The antibody Fv in this case covered a surface made of a long, proline-rich loop, the strands beside it and a short helical turn, where basic side chains lay among hydrophobic ones. That surface belonged to a PemK/MazF family toxin of a type II toxin-antitoxin system from Pseudonocardiales. All complex structures were predicted, and every effect on binding was inferred from them by computation, without measurement.

Target sequence: MIRRGEVWAYKPVIPRPGISTLRLIVSADALNAAEHLNHVLAVHILDQDLESELLAPRIGEHGWALVTTVERVVRSRLIEKVGEATSAEIAQVTNGLRVALALDPPPA

Starting Fv: VH: QVQLQQSGAELVRPGTSVKISCKASGYTSKNYFIGWVKQRPGHGLEWIGDILISSGVTNYNEKFKGKATLTADTSSSTAYMQLSSLTSEDSAVYFCATGYPWHEYWGQGTTLTVSS VL: DIQMTQSSSSFSVSLGDRTTITCKASEDIDEYLAWFQQKPGNAPRLLISGASNLQTGVPSRFSGSGSGKDYTLSITSLQTEDVATYYCQQNLGAIDTFGGGTKLEIK

Here is the predicted structure of the unmutated complex.
Amino acid sequence: MIRRGEVWAYKPVIPRPGISTLRLIVSADALNAAEHLNHVLAVHILDQDLESELLAPRIGEHGWALVTTVERVVRSRLIEKVGEATSAEIAQVTNGLRVALALDPPPA
Amino acid sequence: QVQLQQSGAELVRPGTSVKISCKASGYTSKNYFIGWVKQRPGHGLEWIGDILISSGVTNYNEKFKGKATLTADTSSSTAYMQLSSLTSEDSAVYFCATGYPWHEYWGQGTTLTVSS
Amino acid sequence: DIQMTQSSSSFSVSLGDRTTITCKASEDIDEYLAWFQQKPGNAPRLLISGASNLQTGVPSRFSGSGSGKDYTLSITSLQTEDVATYYCQQNLGAIDTFGGGTKLEIK
């Protein structure tokens, strides 16, 4: 089962030169568990440091998770889990997504 | 321009193994999958599996697990498919293909003949 | 695995006629479908991606449609160069399964 914070090798569905084949899962595990749905949500992991801890935090040895790349990914084309983000790295990505999507702060 | 060049035709005996190569050129990165397809007369096209050139991550059609082994040499952008325990059923043309996800680029094909 | 069925293995058609080739998936494939043309001795050539998106350089007489499990390739004015075998392929699954192929012949 696919989990939030996992890093997966992915067969892309939209052809672009140099498109990343690594994805960090960012959808909630309730969505991830709904296996009748063809998609989950992920961001691209790039091999290039964009020098932004907010928008492209480092994810261990895998690279940088650019939050503005958030997209639907085809569940069955997530081929192999290759790692996991730490709780701190997930929190950084979550914060970047909140800022990038202009989401309200969590309730107090 | 992306091009895929495959190794030449093979004539082999049953029970042996063969290794077919597919060299990619024209990509500026190593972040792409090479897929493999079998075509026997009267059987159409069968997807065997694919491999990510940059890392060697493989993905197989269950039907071909144990028959086909996919490897890659990242530095030369070359994918390999080894077929083992060959029988007459393995006689076919084998293609490599790439170009996410709709396989725009194809190799020229490699004819394998397994003859007793 | 998602199975792809092309119910007709061959058609004989006249030049200039409209023809359609059908493809059925074993499950809903959400338009993750491609059509290929293959002539003897050649590798397959991609015609249609995403069920309906015509590839660059493919004549406009080719079109694709469908949703769910059921897809069609249409050729509205058959030309001699369209004599070939046509395959559908699904791209929803982890493996990219093909249909059995449909051969077009000129009568």

Numbering runs sequentially along each chain, not by an antibody scheme. Binder residues carry the label VH or VL, and unlabelled residues are the target's. Each mutant was made from, and compared with, the best design so far, called the reference.

The first mutant was VH S29L/D50Q/V57N/T58V. VH D50 had formed a salt bridge with K11 and VH V57 had packed against A9 and E80, while VH S29 and T58 only grazed G18 and I79, respectively. Engineered into the starting reference, these edits were predicted to loosen binding greatly. No reliable pose emerged. Removing the charge opposite K11 was a plausible cause, but the edits could not be separated.

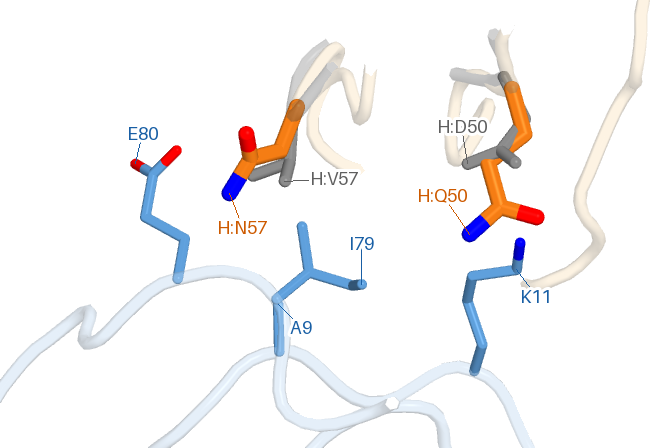
VH V57N and D50Q, laid onto the earlier pose, are shown with A9, K11, I79 and E80, with old side chains gray, new ones orange and target residues blue. These views use one predicted model apiece and draw its polar contacts as dashes; the text follows the consensus of the predictions, so the two can differ.

VH N59D placed an acid in CDR-H2, where the asparagine had rested against I79. The computed verdict was weaker binding. The aspartate kept I79 and gained a salt bridge with K11, while VH N31 reached T21 and VH F33 reached I79. However, VL D96 lost its salt bridge to K11, and the backbones of VL G93 and A94 lost their hydrogen bonds to R77 and K11. The new acid may have drawn the lysine away from its light-chain partners.

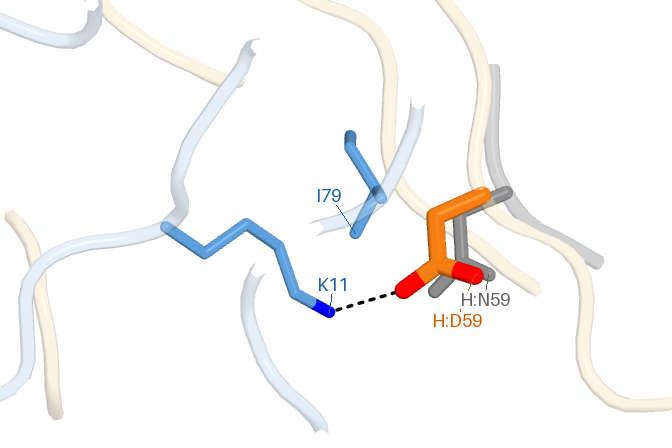
VH N59D is shown with K11 and I79.

VH N59L offered I79 a hydrophobic neighbor in place of the same asparagine. Modelling indicated a much weaker interface. Leucine still packed on I79, so the contacts did not explain the loss. With aspartate also disfavored, the site may have preferred a neutral, polar side chain.

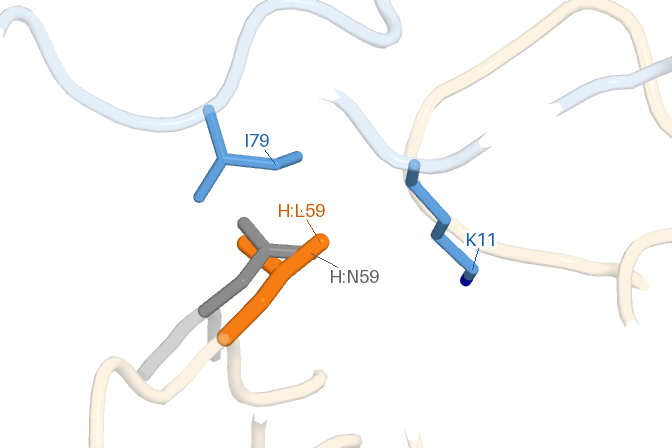
VH N59L is shown with K11 and I79.

VL Y32S/L92G/A94N/D96G altered CDR-L1 and CDR-L3 together. VL Y32 had lain against V13, H39 and V74, hydrogen-bonding to H39, and VL L92 had touched N38 and bonded through its backbone to S76. The VL A94 backbone had bonded to K11, and VL D96 had paired with K11 and R77. The change seemed, by prediction, to hurt badly. The complex could no longer be placed with confidence, probably because so much packing surface and a charge disappeared at once.

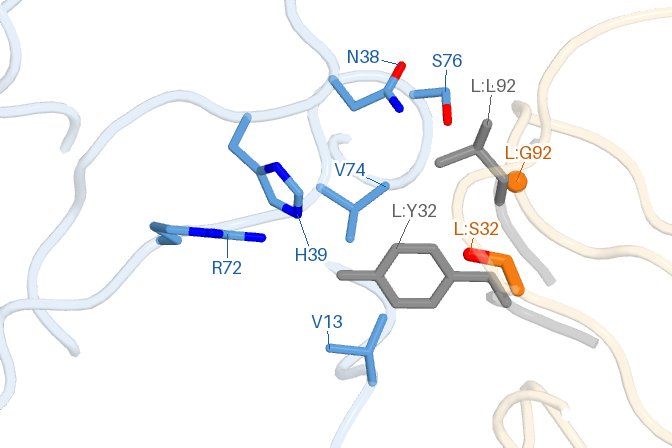
VL Y32S and L92G, laid onto the earlier pose, are shown with V13, N38, H39, V74 and S76.

VH P101G removed a CDR-H3 proline that had packed on V13 and P15. Introduced into the reference, it tightened predicted binding and was carried forward. The glycine formed a backbone-to-backbone hydrogen bond with P12, and VH V57 gained contact with I79. Unlike proline, glycine has an amide hydrogen and wide torsional freedom, which may have let CDR-H3 settle against the target's loop.

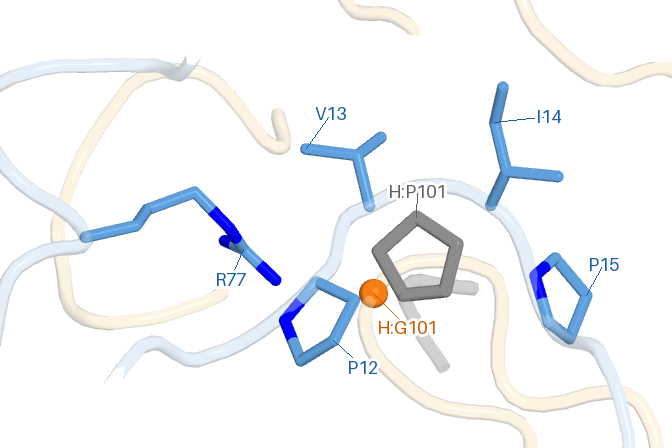
VH P101G is shown with P12, V13, I14 and P15.

VH F33W enlarged a CDR-H1 ring that had contacted Y10, K11 and T21. The computed call was improved binding, and this mutant became the reference. Tryptophan gave up T21 but spread across A9, Y10, K11 and I79, hydrogen-bonding to the backbone of Y10, while VH V57 lost I79. The indole probably suited this strand edge because it combines a broad nonpolar face with a hydrogen-bond donor.

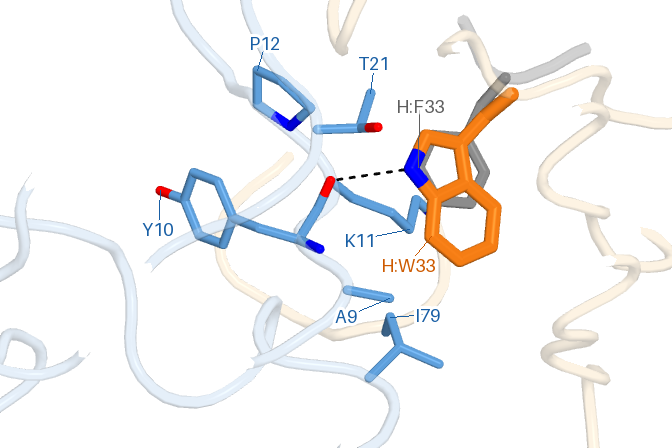
VH F33W is shown with A9, Y10, K11, T21 and I79.

The next mutant combined VH V57I/G99D with VL G93S/A94S. VH V57 had packed on A9 and E80, VH G99 had brushed P15, and the backbones of VL G93 and A94 had bonded to R77 and K11. The model reported a stronger interface, so all four edits entered the reference. VH I57 packed on E80, VH D99 reached I14, the serines preserved the backbone bonds, and VL D30 gained a hydrogen bond to N38. The added contacts may have helped, but no single edit could be credited.

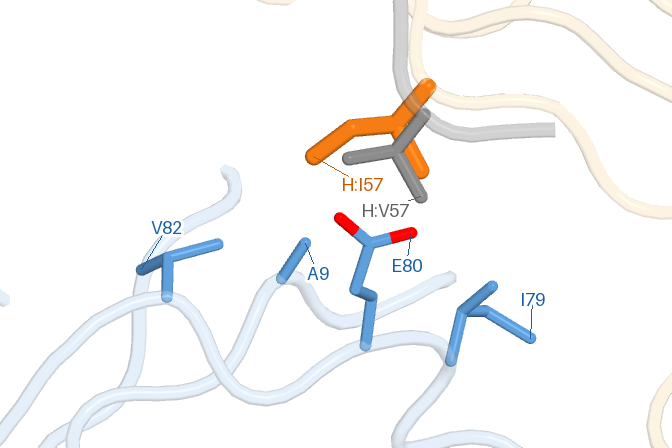
VH V57I is shown with A9, I79, E80 and V82.

VL D96E lengthened the acid that paired with K11 and R77. In the prediction, the change appeared to hurt. The salt bridges survived, but VL S94 lost its backbone bond to K11 and bonded instead to the backbone of S76. The extra methylene probably disturbed the fit of CDR-L3, suggesting that reach mattered as well as charge.

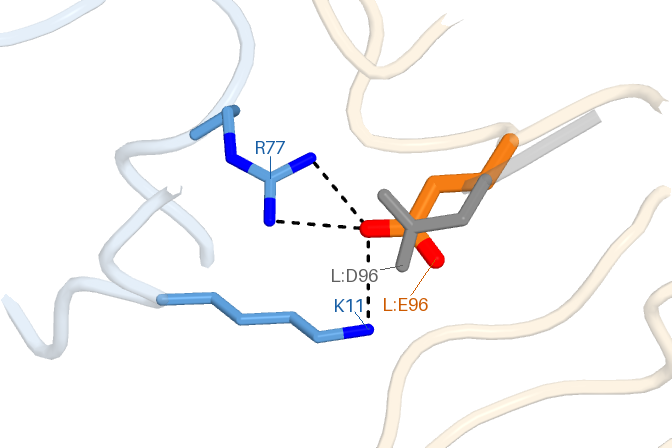
VL D96E is shown with K11 and R77.

VH W33S shrank the residue that covered Y10, K11 and I79 and bonded to the Y10 backbone. Built into the reference, it loosened predicted binding sharply. Serine made no lasting contact with the target. The order of tryptophan, then phenylalanine, then serine suggested that this site rewarded a large aromatic surface, which a small hydrogen-bond donor could not replace.

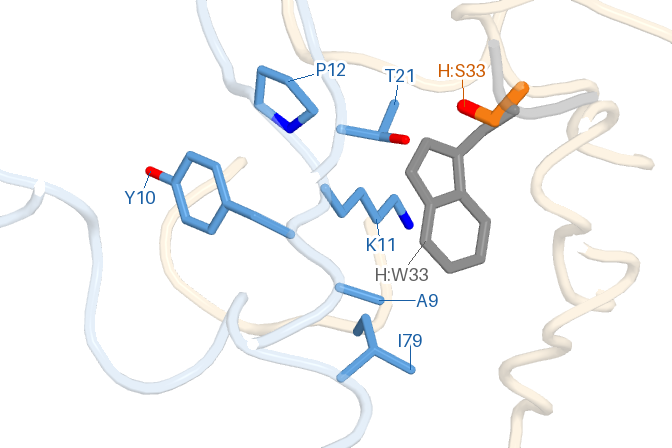
VH W33S is shown with Y10, K11 and I79.

VL N91Q extended a residue that had met the target through a backbone hydrogen bond to R77. Computed binding was essentially unchanged, and the reference stood. Glutamine kept that bond, packed on V13 and I14, and bonded to the I14 backbone. These additions brought no evident benefit, perhaps because ordering and desolvating a longer polar side chain offset them.

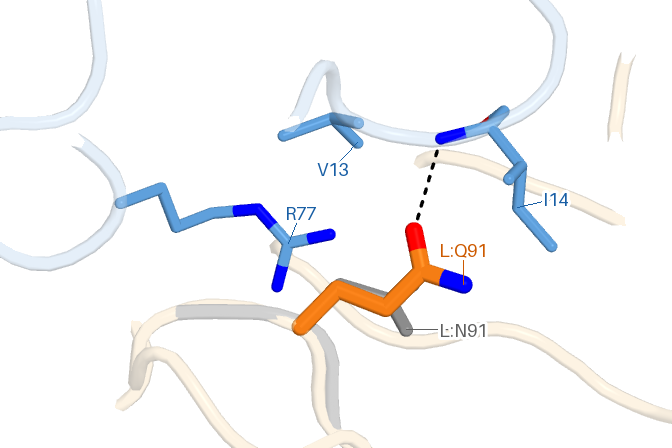
VL N91Q is shown with V13, I14 and R77.

VH D99Y/W102Y was then joined with VL N91Y/D96E. VH D99 had touched I14, and VH W102 had lain along P15, R16 and P17, pairing backbones with R16. VL N91 had bonded to R77, and VL D96 had bridged K11 and R77. Modelling pointed to a weaker interface. VH Y99 spanned I14, P15 and P17, and VL Y91 added contacts like those of glutamine, but VH Y102 retained only P17. VL S94 again traded K11 for S76. Since VL D96E had been unfavorable alone, it may have accounted for the decline, leaving the tyrosines' effects uncertain.

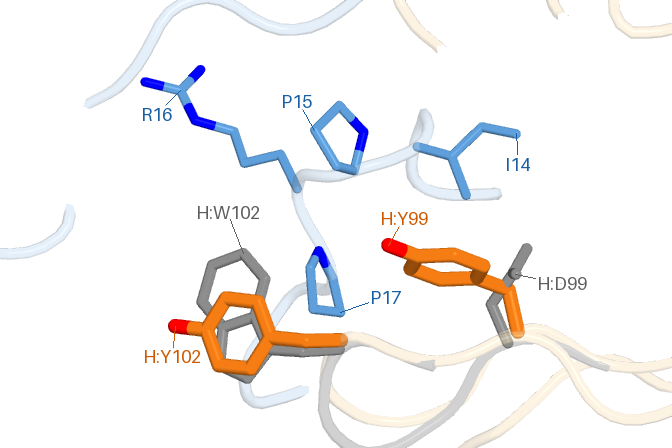
VH D99Y and W102Y are shown with I14, P15, R16 and P17.

VH Y100V replaced a tyrosine that had packed on P12, P15 and I19 at the start but now only skimmed R16 and G18. The change seemed to do little to predicted binding and was not kept. Valine packed on K11 and P12, and VH W102 gained V13. The tyrosine ring was apparently dispensable in this reference.

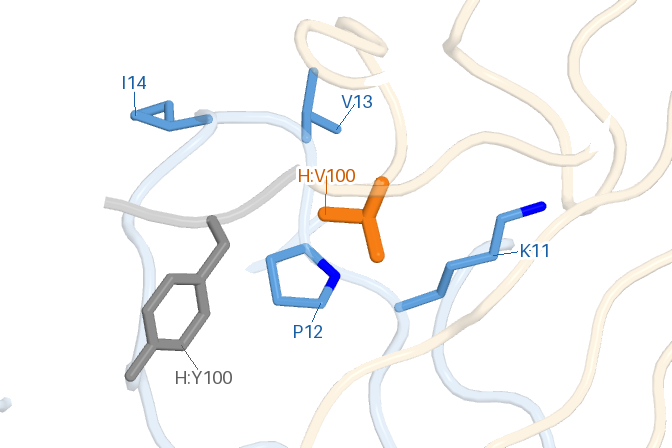
VH Y100V is shown with K11, P12, V13 and I14, with the old binder laid onto the new pose.

VH Y100F removed just the hydroxyl from that lightly engaged tyrosine. Placed in the reference, it preserved predicted binding without displacing that design. Phenylalanine grazed P15 and R16, and VH W102 again picked up V13. As with valine, the result suggested a position that contributed little.

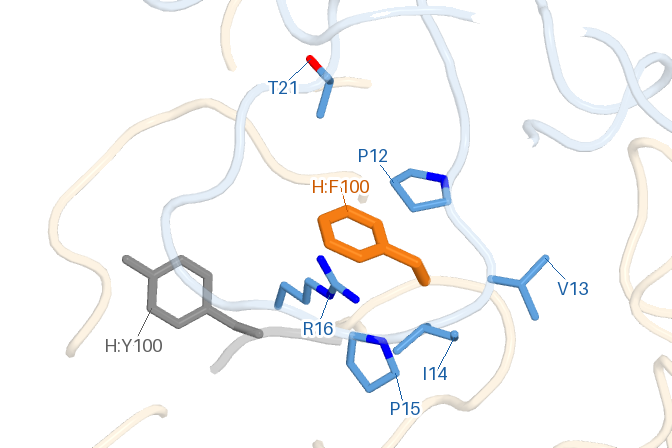
VH Y100F is shown with V13, P15 and R16, with the old binder laid onto the new pose.

VH S54N changed a CDR-H2 serine that had no consistent contact with the target. The computed call was about even, so serine stayed. Asparagine only just reached T21, probably too near the rim of the interface to matter.

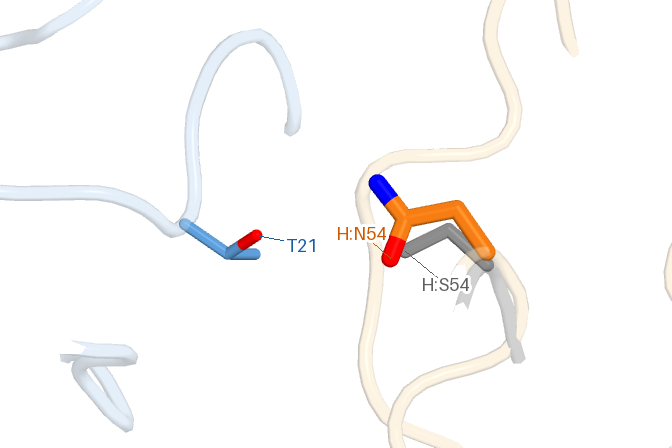
VH S54N is shown with T21.

VL Y32F took the hydroxyl from the ring that packed on V13, H39 and V74 and hydrogen-bonded to H39. The model indicated a weakened interface. The packing remained, but the bond to H39 vanished, as did the one between VL D30 and N38. Unlike the hydroxyl of VH Y100, this one had a partner, and it probably helped seat CDR-L1.

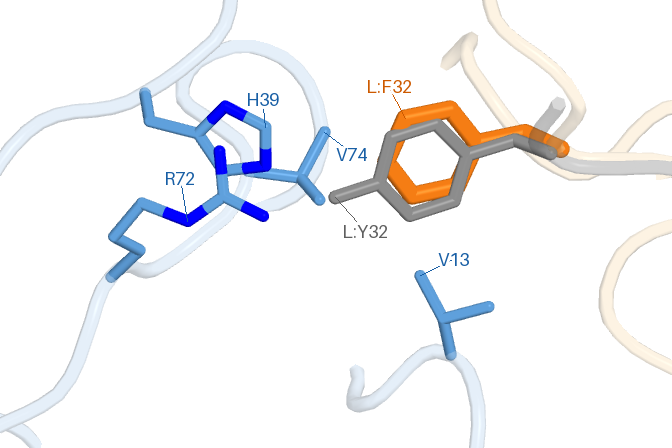
VL Y32F is shown with V13, H39 and V74.

VL S49T added a methyl group to a framework residue in slight contact with I14 and P15. The change appeared to do next to nothing in the model and was set aside. Threonine stayed just as marginal, although VH Y100 gained I19. The methyl presumably buried too little surface to count.

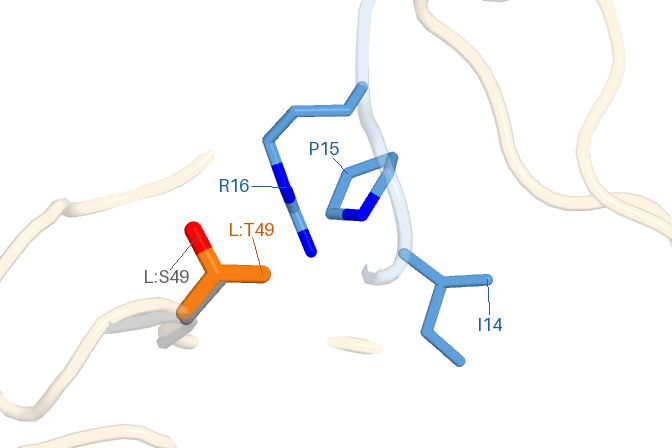
VL S49T is shown with I14, P15 and R16.

VH D99E/Y100K/G101D was paired with VL L92I. VH D99 had packed on I14, VH Y100 had skimmed R16 and G18, and VH G101 by now only brushed R16 and P17. VL L92 had touched N38 and bonded through its backbone to S76. Engineered into the reference, the set loosened predicted binding. VH E99 added a bond to the R16 backbone, VH K100 and D101 remained peripheral, and VL I92 kept the leucine's contacts, but VL D30 lost its bond to N38. That loss, or reduced flexibility without the glycine, may have contributed, though no edit was isolated.

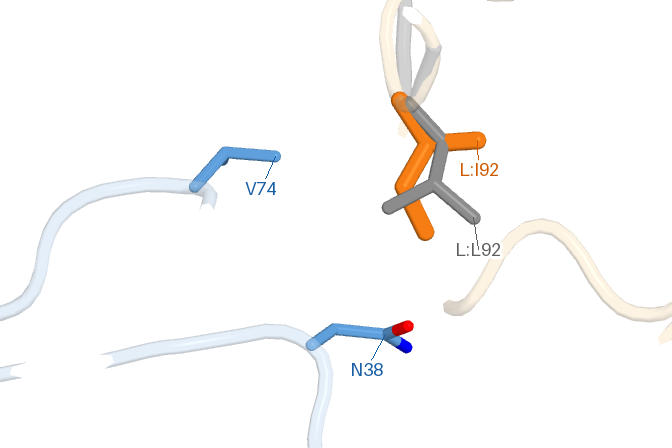
VL L92I is shown with N38 and V74.

VL S93G restored the starting residue at a position whose backbone bonded to R77. Computed binding was about level with the reference, which was retained. Glycine made the same bond, so the serine side chain probably added little to the earlier gain.

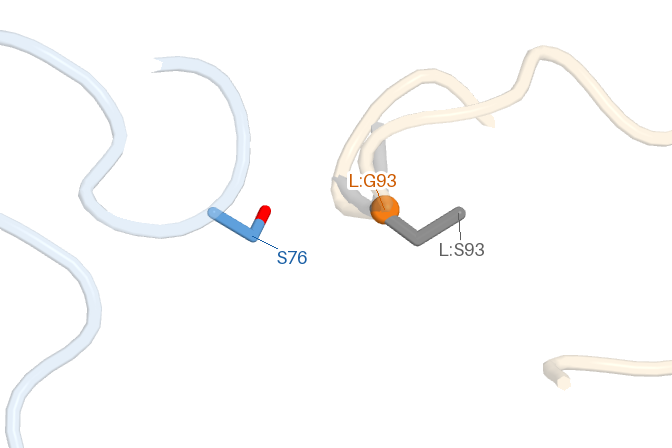
VL S93G is shown with S76.

The best design overall was therefore the reference carrying VH F33W/V57I/G99D/P101G and VL G93S/A94S. It was predicted to bind far better than the start, with a confidently modelled interface.

Final Fv: VH: QVQLQQSGAELVRPGTSVKISCKASGYTSKNYWIGWVKQRPGHGLEWIGDILISSGITNYNEKFKGKATLTADTSSSTAYMQLSSLTSEDSAVYFCATDYGWHEYWGQGTTLTVSS VL: DIQMTQSSSSFSVSLGDRTTITCKASEDIDEYLAWFQQKPGNAPRLLISGASNLQTGVPSRFSGSGSGKDYTLSITSLQTEDVATYYCQQNLSSIDTFGGGTKLEIK

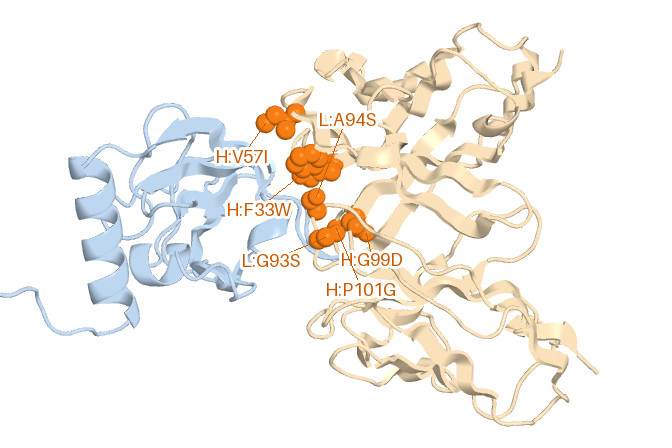
The whole final complex is shown with the target pale blue, the binder pale orange and the side chains that differ from the start as orange spheres.

The predictions favored a binder organized around K11 and R77, with acids at VH 50 and VL 96, the latter a short aspartate, and the backbone of VL 91 to 94 bonded to K11, S76 and R77. They favored tryptophan at VH 33 over Y10, K11 and I79, tyrosine at VL 32 with its hydroxyl on H39, and neutral asparagine at VH 59. Along the target's proline-rich loop, glycine was preferred to proline at VH 101, and VH W102 covered P15 to P17, although it and VH D50 were never tested alone. VH 54 and 100 and VL 49, 91 and 93 tolerated the single substitutions tried. The models argued against shrinking VH 33, removing the VL 32 hydroxyl, lengthening VL 96, or placing aspartate or leucine at VH 59, and they gave little reason to seek new contacts at the expense of the network around K11.